A binder for this site on an ISAs1 family transposase from Micromonospora must deal with two kinds of surface. An exposed strand offers backbone groups that need hydrogen-bond partners, while the helices and loops around it mix hydrophobic side chains with polar ones. Covering the first kind of side chain without stranding the second is the chemical problem. The structures and the direction of every binding change are computed predictions, unconfirmed by measurement.

Target sequence: MPMLDTLDLAGAVITADALHTQREHARWLVEKKAGYVFVVKGNQKHLYRQVKALPWAKIPILDQTHDRGHGRHDIRRLQTVTCLGPLALDFPHASQALRIRRRRYNPATDRWSTITVYAITNLTAEQADPAELADWLRGHWSIEVLHHIRDTTYREDASRL

Starting minibinder, 63 residues: SHIIVRLKIRFEDDGEEEEMNIQMYFKSPRQLPSVPQIIIFFLRTLGERAKILSVDVEIEIEN

Computed backbone of the complex, before any changes:
């Protein structure tokens, strides 16, 4: 078998983006005693439809965070649903689904924008509370700008964006 | 102490440029895999023909 069988991931938590939120990755991570938090995007049409259809309107906001800085305001509201019985998802070991509504104020346009993000995890509510889930996803999303921020900073005089 | 590894992997799959963001939160430094091991794990479902264009890595030690 692959050398990946020698990896010790016990107790680790892995977050990953939707293109590679794949069933085989979930199965392998669970075999290694790891937690996963996978962001679900529209390219996973069946799973995305199932998660979006959950009764989010009845679920209270379980965590809310504000980030302020550099004239920007980011508000994130997290909801979780335990995936049992009629709420079960067709994805390996999915235990909870998450909905995160990100609202961002852009001072340059004086407008708010809202982005809804869905995620799934094999961790139960007893294994990971909403604040932990929110923190992991906040860290995950910092990756989105990892290379772009550095490129923009170093190339601002080049007029290439 | 926890170690957090964050990766942005840009790759080409079937002629299209794609991006994968991965975060791994480890409870022990002894668990830390190499970057090639992480890449092989996450891209193995795309076959060996996926072409890696760039990898950006951030490692954070959280006390």
């Amino acid at each position: 078998m692959p050398m990946l069988d020698t990896l010790d991931l016990a107790g680790a938590v892995i977050t990953a983006d939707a293109l590679h939120t794949q069933r085989e990755h979930a199965r392998w991570l669970v075999e290694k005693k790891a937690g996963y938090v996978f962001v679900v995007k529209g390219n996973q049409k069946h799973l995305y439809r199932q998660v979006k259809a959950l009764p989010w309107a009845k679920i209270p906001i379980l965590d809310q965070t504000h980030d302020r800085g550099h004239g920007r305001h980011d508000i994130r509201r997290l909801q979780t649903v335990t995936c049992l019985g009629p709420l079960a998802l067709d994805f390996p070991h999915a235990s909870q689904a998450l909905r995160i509504r990100r609202r961002r104020y852009n001072p340059a346009t004086d407008r708010w924008s809202t982005i809804t993000v869905y995620a799934i995890t094999n961790l139960t509510a007893e294994q990971a509370d909403p604040a932990e889930l929110a923190d992991w996803l906040r860290g995950h999303w910092s990756i989105e700008v990892l290379h772009h921020i550095r490129d923009t900073t170093y190339r601002e005089d080049a007029s290439r964006l | 102490s926890h170690i957090i590894v964050r990766l942005k992997i840009r790759f080409e799959d079937d002629g299209e440029e794609e991006e994968m963001n991965i975060q791994m939160y480890f409870k022990s430094p002894r668990q830390l895999p190499s970057v090639p091991q992480i890449i092989i794990f996450f891209l193995r479902t795309l076959g060996e023909r996926a072409k890696i264009l760039s990898v950006d890595v951030e490692i954070e030690i959280e006390n």

The binder lays its second strand along the target's Val13 to Asp17, with its helix on one side and its other strands near the target's Ile143 and Leu146. Each step edits the best binder so far, called the parent.

## Step 1: positions 7 and 23

The edits are leucine 7 to methionine and glutamine 23 to asparagine. Leu7, in the first strand, grazes target Ile143. Gln23, in the second, pairs with target Thr15 and also hydrogen-bonds to its side chain and to the backbone of target Trp136 and His140. The predicted effect on binding is unfavorable. Met7 finds no steady contact, Asn23 keeps only the backbone pairing, and the binder shifts. The shorter amide may lack reach, although either edit could contribute.

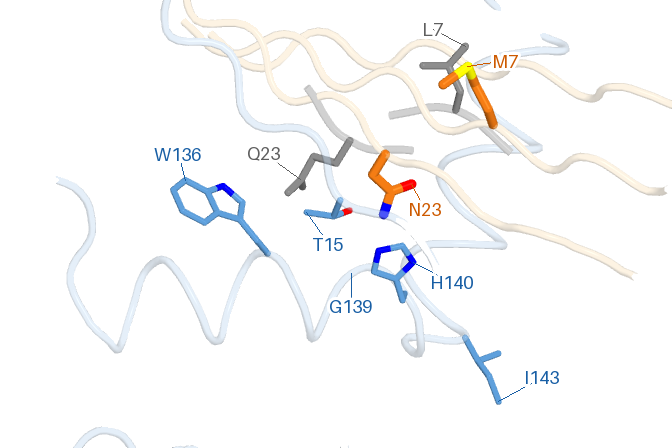
Glutamine 23 to asparagine and leucine 7 to methionine near target Thr15, Trp136, His140 and Ile143, with old side chains gray, new ones orange and target residues blue. In every panel, a dashed line is a polar contact in that particular model; some don't hold up in repeat predictions, and the text doesn't count them.

## Step 2: position 21

Asparagine 21 to serine alters a second-strand residue that pairs with target Asp17 and rests against target Ile143. The variant is predicted to bind about as strongly as the parent, which is retained. Ser21 keeps both contacts, so the amide seems dispensable.

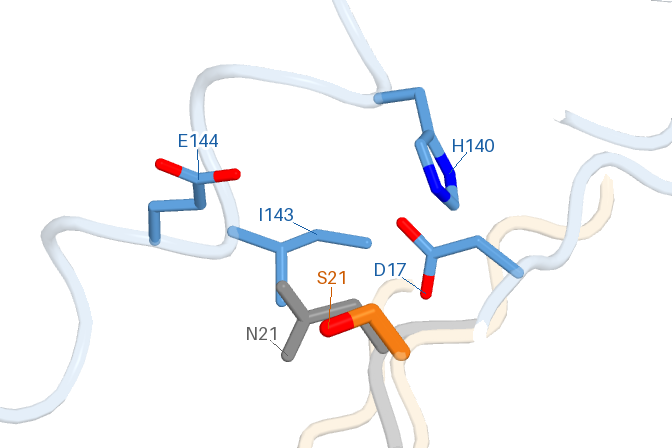
Asparagine 21 to serine near target Asp17 and Ile143.

## Step 3: position 10

Arginine 10 to leucine replaces a first-strand residue with no steady target contact. With Leu10 in place, the binder roughly matches the parent in predicted binding, and the edit is set aside. Leucine also finds no partner, which probably explains why the charge matters little.

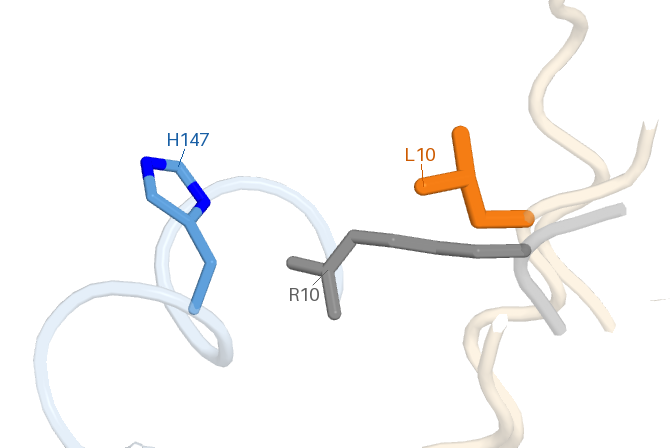
Arginine 10 to leucine near target His147.

## Step 4: positions 38 and 49

Isoleucine 38 to valine, in the helix, accompanies arginine 49 to tyrosine, in the following loop. Neither old residue touches the target steadily. The predicted effect is favorable, and both edits enter the parent. Val38 nestles against target Leu9 and Trp28, while Tyr49 makes no steady contact. The smaller side chain may fit this hydrophobic patch better, but neither edit is tested alone.

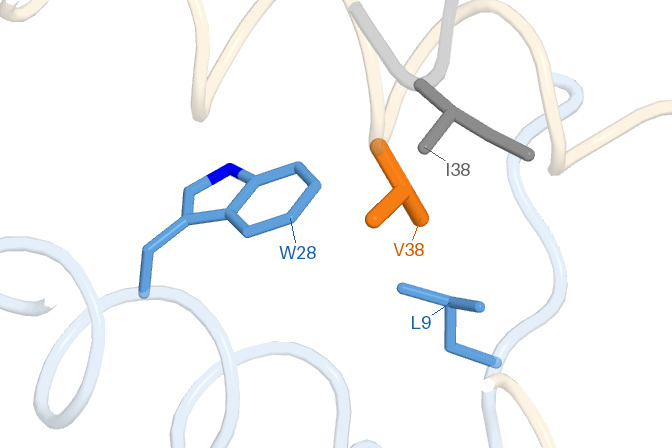
Isoleucine 38 to valine near target Leu9 and Trp28.

## Step 5: positions 23 and 45

Glutamine 23 to asparagine is combined with threonine 45 to valine. Gln23 bridges target Thr15, Trp136 and His140; Thr45, in the helix, lies against target Gln22 and His25. The variant is predicted to bind far less strongly than the parent. Asn23 again keeps only its backbone pairing, Val45 stays on target His25, and the binder shifts. Removing the hydroxyl may compound the loss of the amide's bonds.

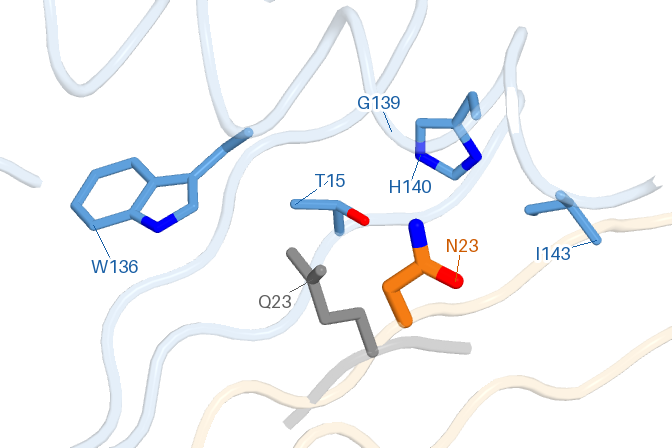
Glutamine 23 to asparagine near target Thr15, Trp136 and His140.

## Step 6: positions 18 and 31

The edits are glutamate 18 to arginine and glutamine 31 to histidine. Glu18, in the second strand, touches target His20; Gln31, in the helix, hydrogen-bonds to the backbone of target Asp8 and Ala10. With these in place, the binder underperforms the parent in the prediction. Arg18 has no steady partner and His31 bonds only to Ala10. Either loss could be responsible.

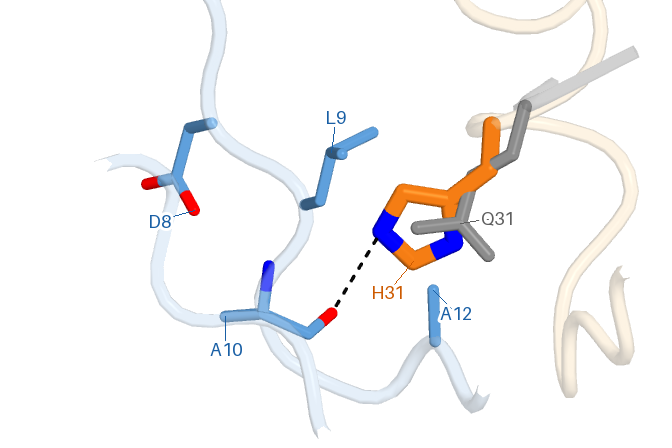
Glutamine 31 to histidine near target Asp8 and Ala10.

## Step 7: positions 7 and 25

Leucine 7 to methionine is paired with tyrosine 25 to histidine. Leu7 brushes target Ile143, while Tyr25, in the second strand, pairs with target Val13 and covers both it and target Trp136. The predicted effect is about neutral, and the parent stays. Met7 loses its marginal contact, but the new histidine keeps the pairing and the Trp136 contact, suggesting that a smaller ring can serve.

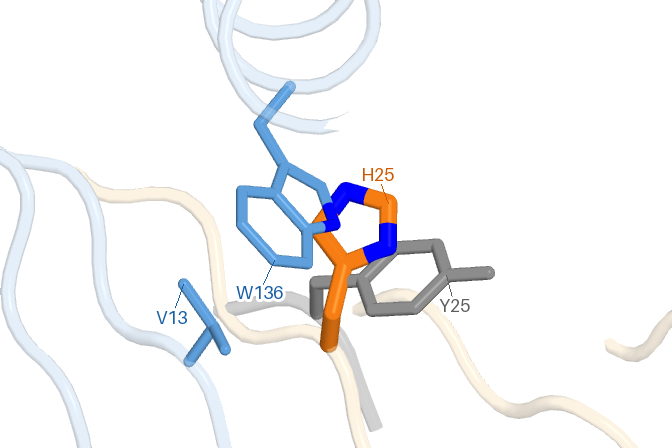
Tyrosine 25 to histidine near target Val13 and Trp136.

## Step 8: positions 8 and 31

Lysine 8 to glutamate accompanies glutamine 31 to arginine. Lys8, in the first strand, hydrogen-bonds to the backbone of target Ile143 and Glu144; Gln31 bonds to target Asp8 and Ala10. The variant is expected to bind less strongly than the parent. Glu8 only skims target Leu146 and Arg150, Arg31 holds just Ala10, and the binder moves. A carboxylate cannot donate hydrogen bonds to backbone carbonyls as lysine can, a plausible part of the cost.

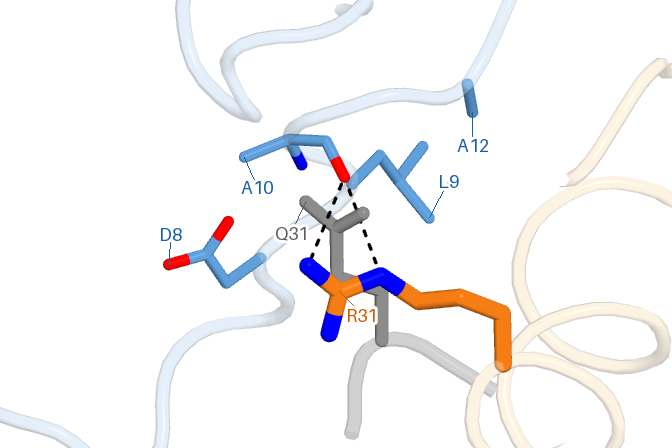
Glutamine 31 to arginine near target Asp8 and Ala10.

## Step 9: position 23

Glutamine 23 to arginine changes the residue linking target Thr15 to target Trp136 and His140. With Arg23 in place, the binder approximately matches the parent's predicted binding and is not adopted. It shifts, keeping the strand pairing while Arg23 bonds to the backbone of target Gly139, in place of the binder's Arg6. A long donor can apparently substitute for glutamine's particular bonds.

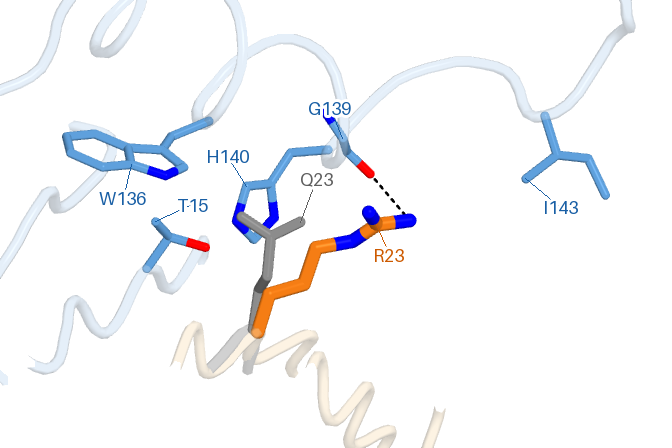
Glutamine 23 to arginine near target Thr15, Gly139 and His140.

## Step 10: positions 31 and 56

The edits are glutamine 31 to methionine and aspartate 56 to glutamate. Gln31 bonds to target Asp8 and Ala10. Asp56, in the third strand, touches target Leu146 and His147 and forms a salt bridge with target Arg150. The computed effect is about neutral, leaving the parent unchanged. Met31 settles on target Leu9, and Glu56 has no steady contact. New hydrophobic packing may offset the lost polar interactions.

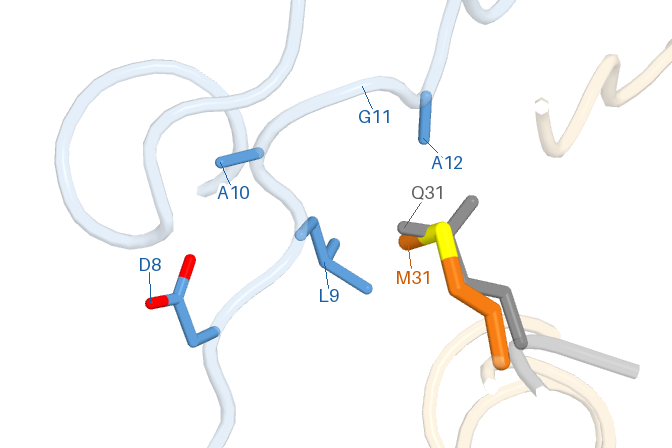
Glutamine 31 to methionine near target Asp8, Leu9 and Ala10.

## Step 11: position 7

Leucine 7 to tryptophan enlarges a residue at the fringe of target Ile143. The variant is predicted to bind much less strongly than the parent. Trp7 still only grazes Ile143, and the binder's Phe42 loses its packing against target Ile14 and His25. Trp7's own contacts do not explain the drop; its bulk may disturb the binder's fold.

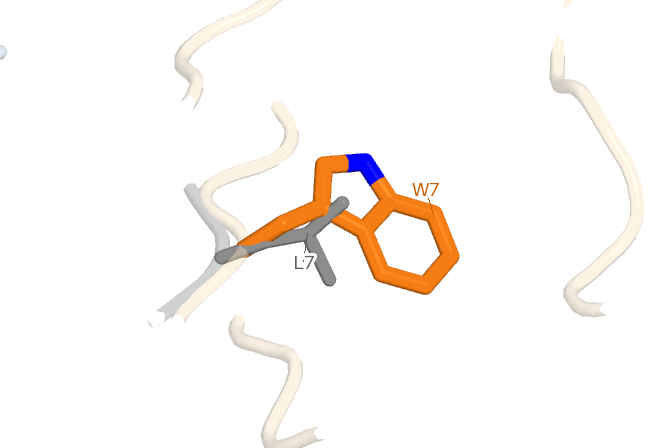
Leucine 7 to tryptophan, with no target residue close enough to be drawn.

## Step 12: position 25

Tyrosine 25 to isoleucine replaces the ring lying on target Val13 and Trp136. With Ile25 in place, the binder outperforms the parent in predicted binding and becomes the new parent. The pairing and packing partners are unchanged, so they do not explain the gain. Isoleucine may combine a beta-branched residue's preference for strands with enough length to cover both neighbors.

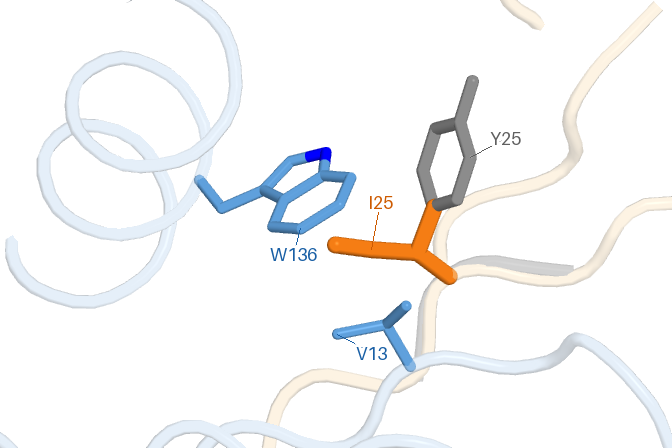
Tyrosine 25 to isoleucine near target Val13 and Trp136.

## Step 13: positions 31 and 45

Glutamine 31 to histidine joins threonine 45 to serine. In this parent, Gln31 bonds to target Asp8 and Ala10, and Thr45 to target His25. The predicted effect is unfavorable. His31 loses steady contact, and Ser45 touches target Thr21 instead of bonding to His25. The helix gives up hydrogen bonds at both ends, and either loss may matter.

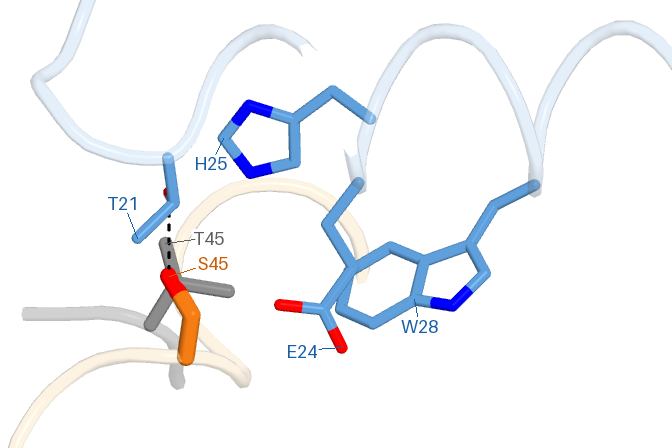
Threonine 45 to serine near target Thr21 and His25.

## Step 14: positions 25 and 41

The edits are isoleucine 25 to glutamate and phenylalanine 41 to methionine. Ile25 covers target Val13 and Trp136; Phe41, in the helix, lies on target Glu24, His25 and Trp28. The variant is computed to bind less strongly than the parent. Glu25 keeps the strand pairing but trades its packing for a hydrogen bond to Trp136, while Met41 contacts target His25, Trp28 and Leu29. A charge probably suits the Val13 patch poorly, though losing the ring may also count.

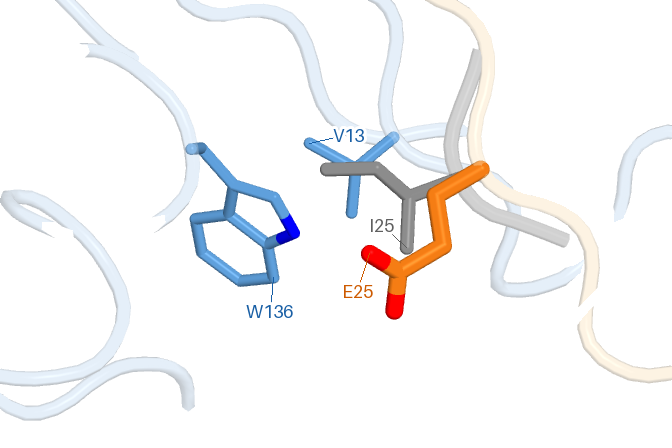
Isoleucine 25 to glutamate near target Val13 and Trp136.

## Step 15: positions 21 and 44

Asparagine 21 to leucine accompanies arginine 44 to glutamine. Asn21 now touches only target Ile143, and Arg44, in the helix, forms a salt bridge with target Glu24. With both edits, the binder about matches the parent in the prediction, and neither is kept. Leu21 pairs with target Asp17 and packs against it, Ile143 and Glu144, while Gln44 loses the bridge. The changes may cancel, or both may be minor.

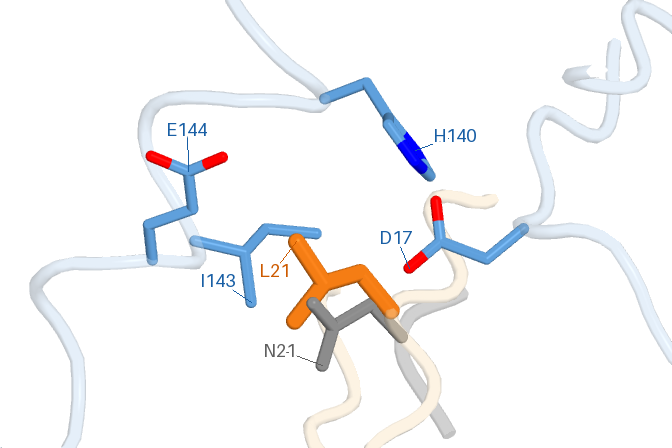
Asparagine 21 to leucine near target Asp17, Ile143 and Glu144.

## Step 16: position 23

Glutamine 23 to asparagine is now made alone, at the residue bonded to target Thr15, Trp136 and His140. The predicted effect is unfavorable. Asn23 keeps the strand pairing and bonds to the backbone of target Gly139, but the binder shifts and its Lys8 leaves target Ile143. Since longer arginine is tolerated, insufficient reach is the likely cause.

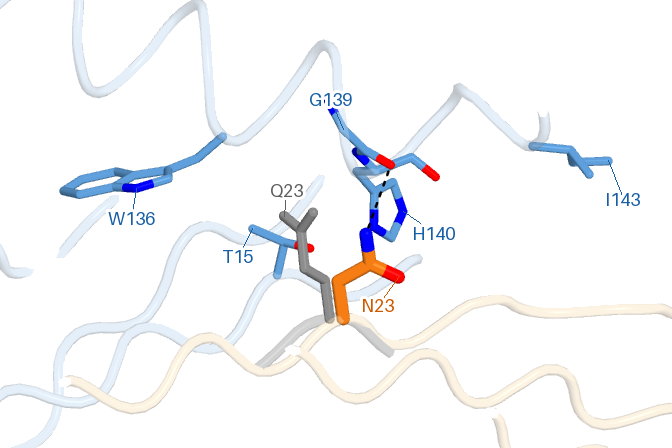
Glutamine 23 to asparagine near target Thr15, Gly139 and His140.

## Step 17: positions 23 and 41

Glutamine 23 to asparagine is paired with phenylalanine 41 to leucine. Gln23 spans target Thr15, Trp136 and His140, and Phe41 covers target Glu24, His25 and Trp28. The variant is predicted to bind less strongly than the parent. Asn23 behaves as it does alone, and Leu41 keeps His25 and Trp28. Asparagine could account for the decline, leaving leucine's effect uncertain.

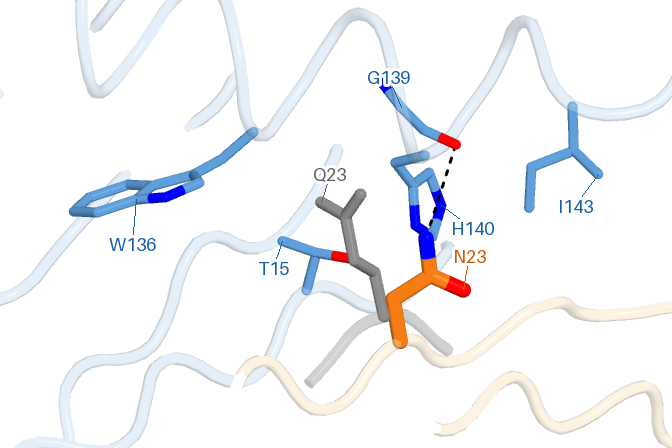
Glutamine 23 to asparagine near target Thr15, Trp136 and Gly139.

## Step 18: position 25

Isoleucine 25 to valine removes one carbon from the side chain covering target Val13 and Trp136. With Val25 in place, the binder underperforms the parent in modelled binding. Valine still pairs with Val13 but packs only against Trp136, and the binder shifts. Beta branching alone seems insufficient without isoleucine's extra length.

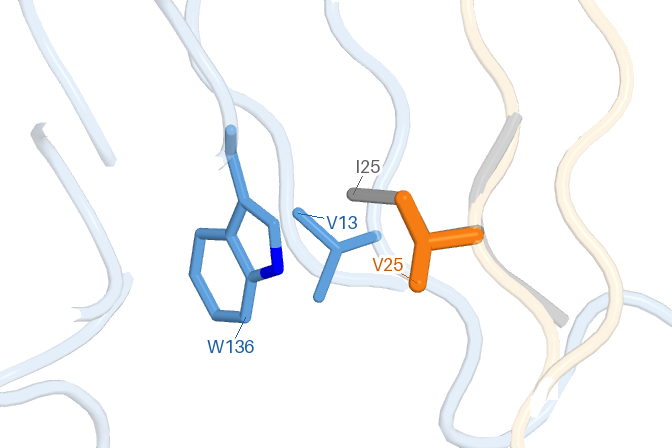
Isoleucine 25 to valine near target Val13 and Trp136.

## Step 19: position 45

Threonine 45 to glutamine lengthens the residue hydrogen-bonded to target His25. The predicted effect is unfavorable. Gln45 rests on target Gln22 and His25 without that bond, and the binder's Ser34 loses target Asp8 and Leu9. The longer side chain may seat the helix less well.

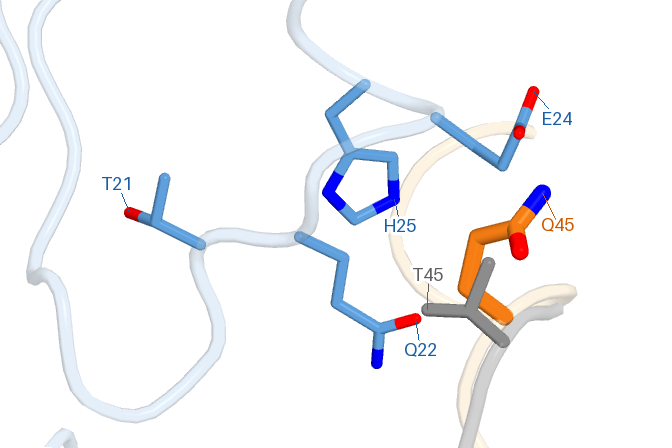
Threonine 45 to glutamine near target Gln22 and His25.

## What the target wants

The best design comes from step 12. It carries Ile25, Val38 and Tyr49, has a confidently modelled interface, and is predicted to bind more strongly than the start.

Final sequence: SHIIVRLKIRFEDDGEEEEMNIQMIFKSPRQLPSVPQVIIFFLRTLGEYAKILSVDVEIEIEN

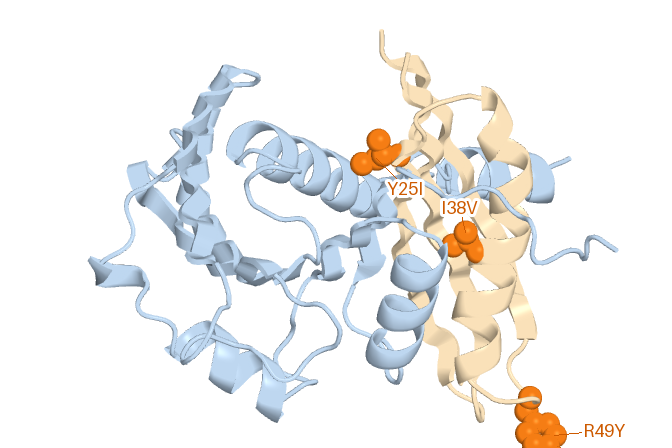
The final complex, with the target pale blue, the binder pale orange and the side chains that differ from the start as orange spheres.

The predictions favor a binder strand paired with target Val13 and Thr15. Position 23 needs a long hydrogen-bond donor that reaches the target helix around Gly139, with glutamine and arginine about equal. Position 25 does best with isoleucine, a branched hydrophobic residue long enough to cover target Val13 and Trp136.

On the binder's helix, the favored design places Val38 and Phe41 against target Trp28 and a small polar Thr45 beside target His25. Gln31 bonds to the target's backbone at Asp8 and Ala10, although methionine appears tolerable. On the opposite flank, Arg6 and Lys8 donate hydrogen bonds to the backbone near target Ile143. Binder positions 10 and 21 appear permissive.

The predictions argue against asparagine at binder position 23, valine at 25, glutamine at 45 and especially tryptophan at 7. Glutamate at 8 or 25 and histidine or arginine at 31 also merit caution, though the evidence against them comes only from paired edits.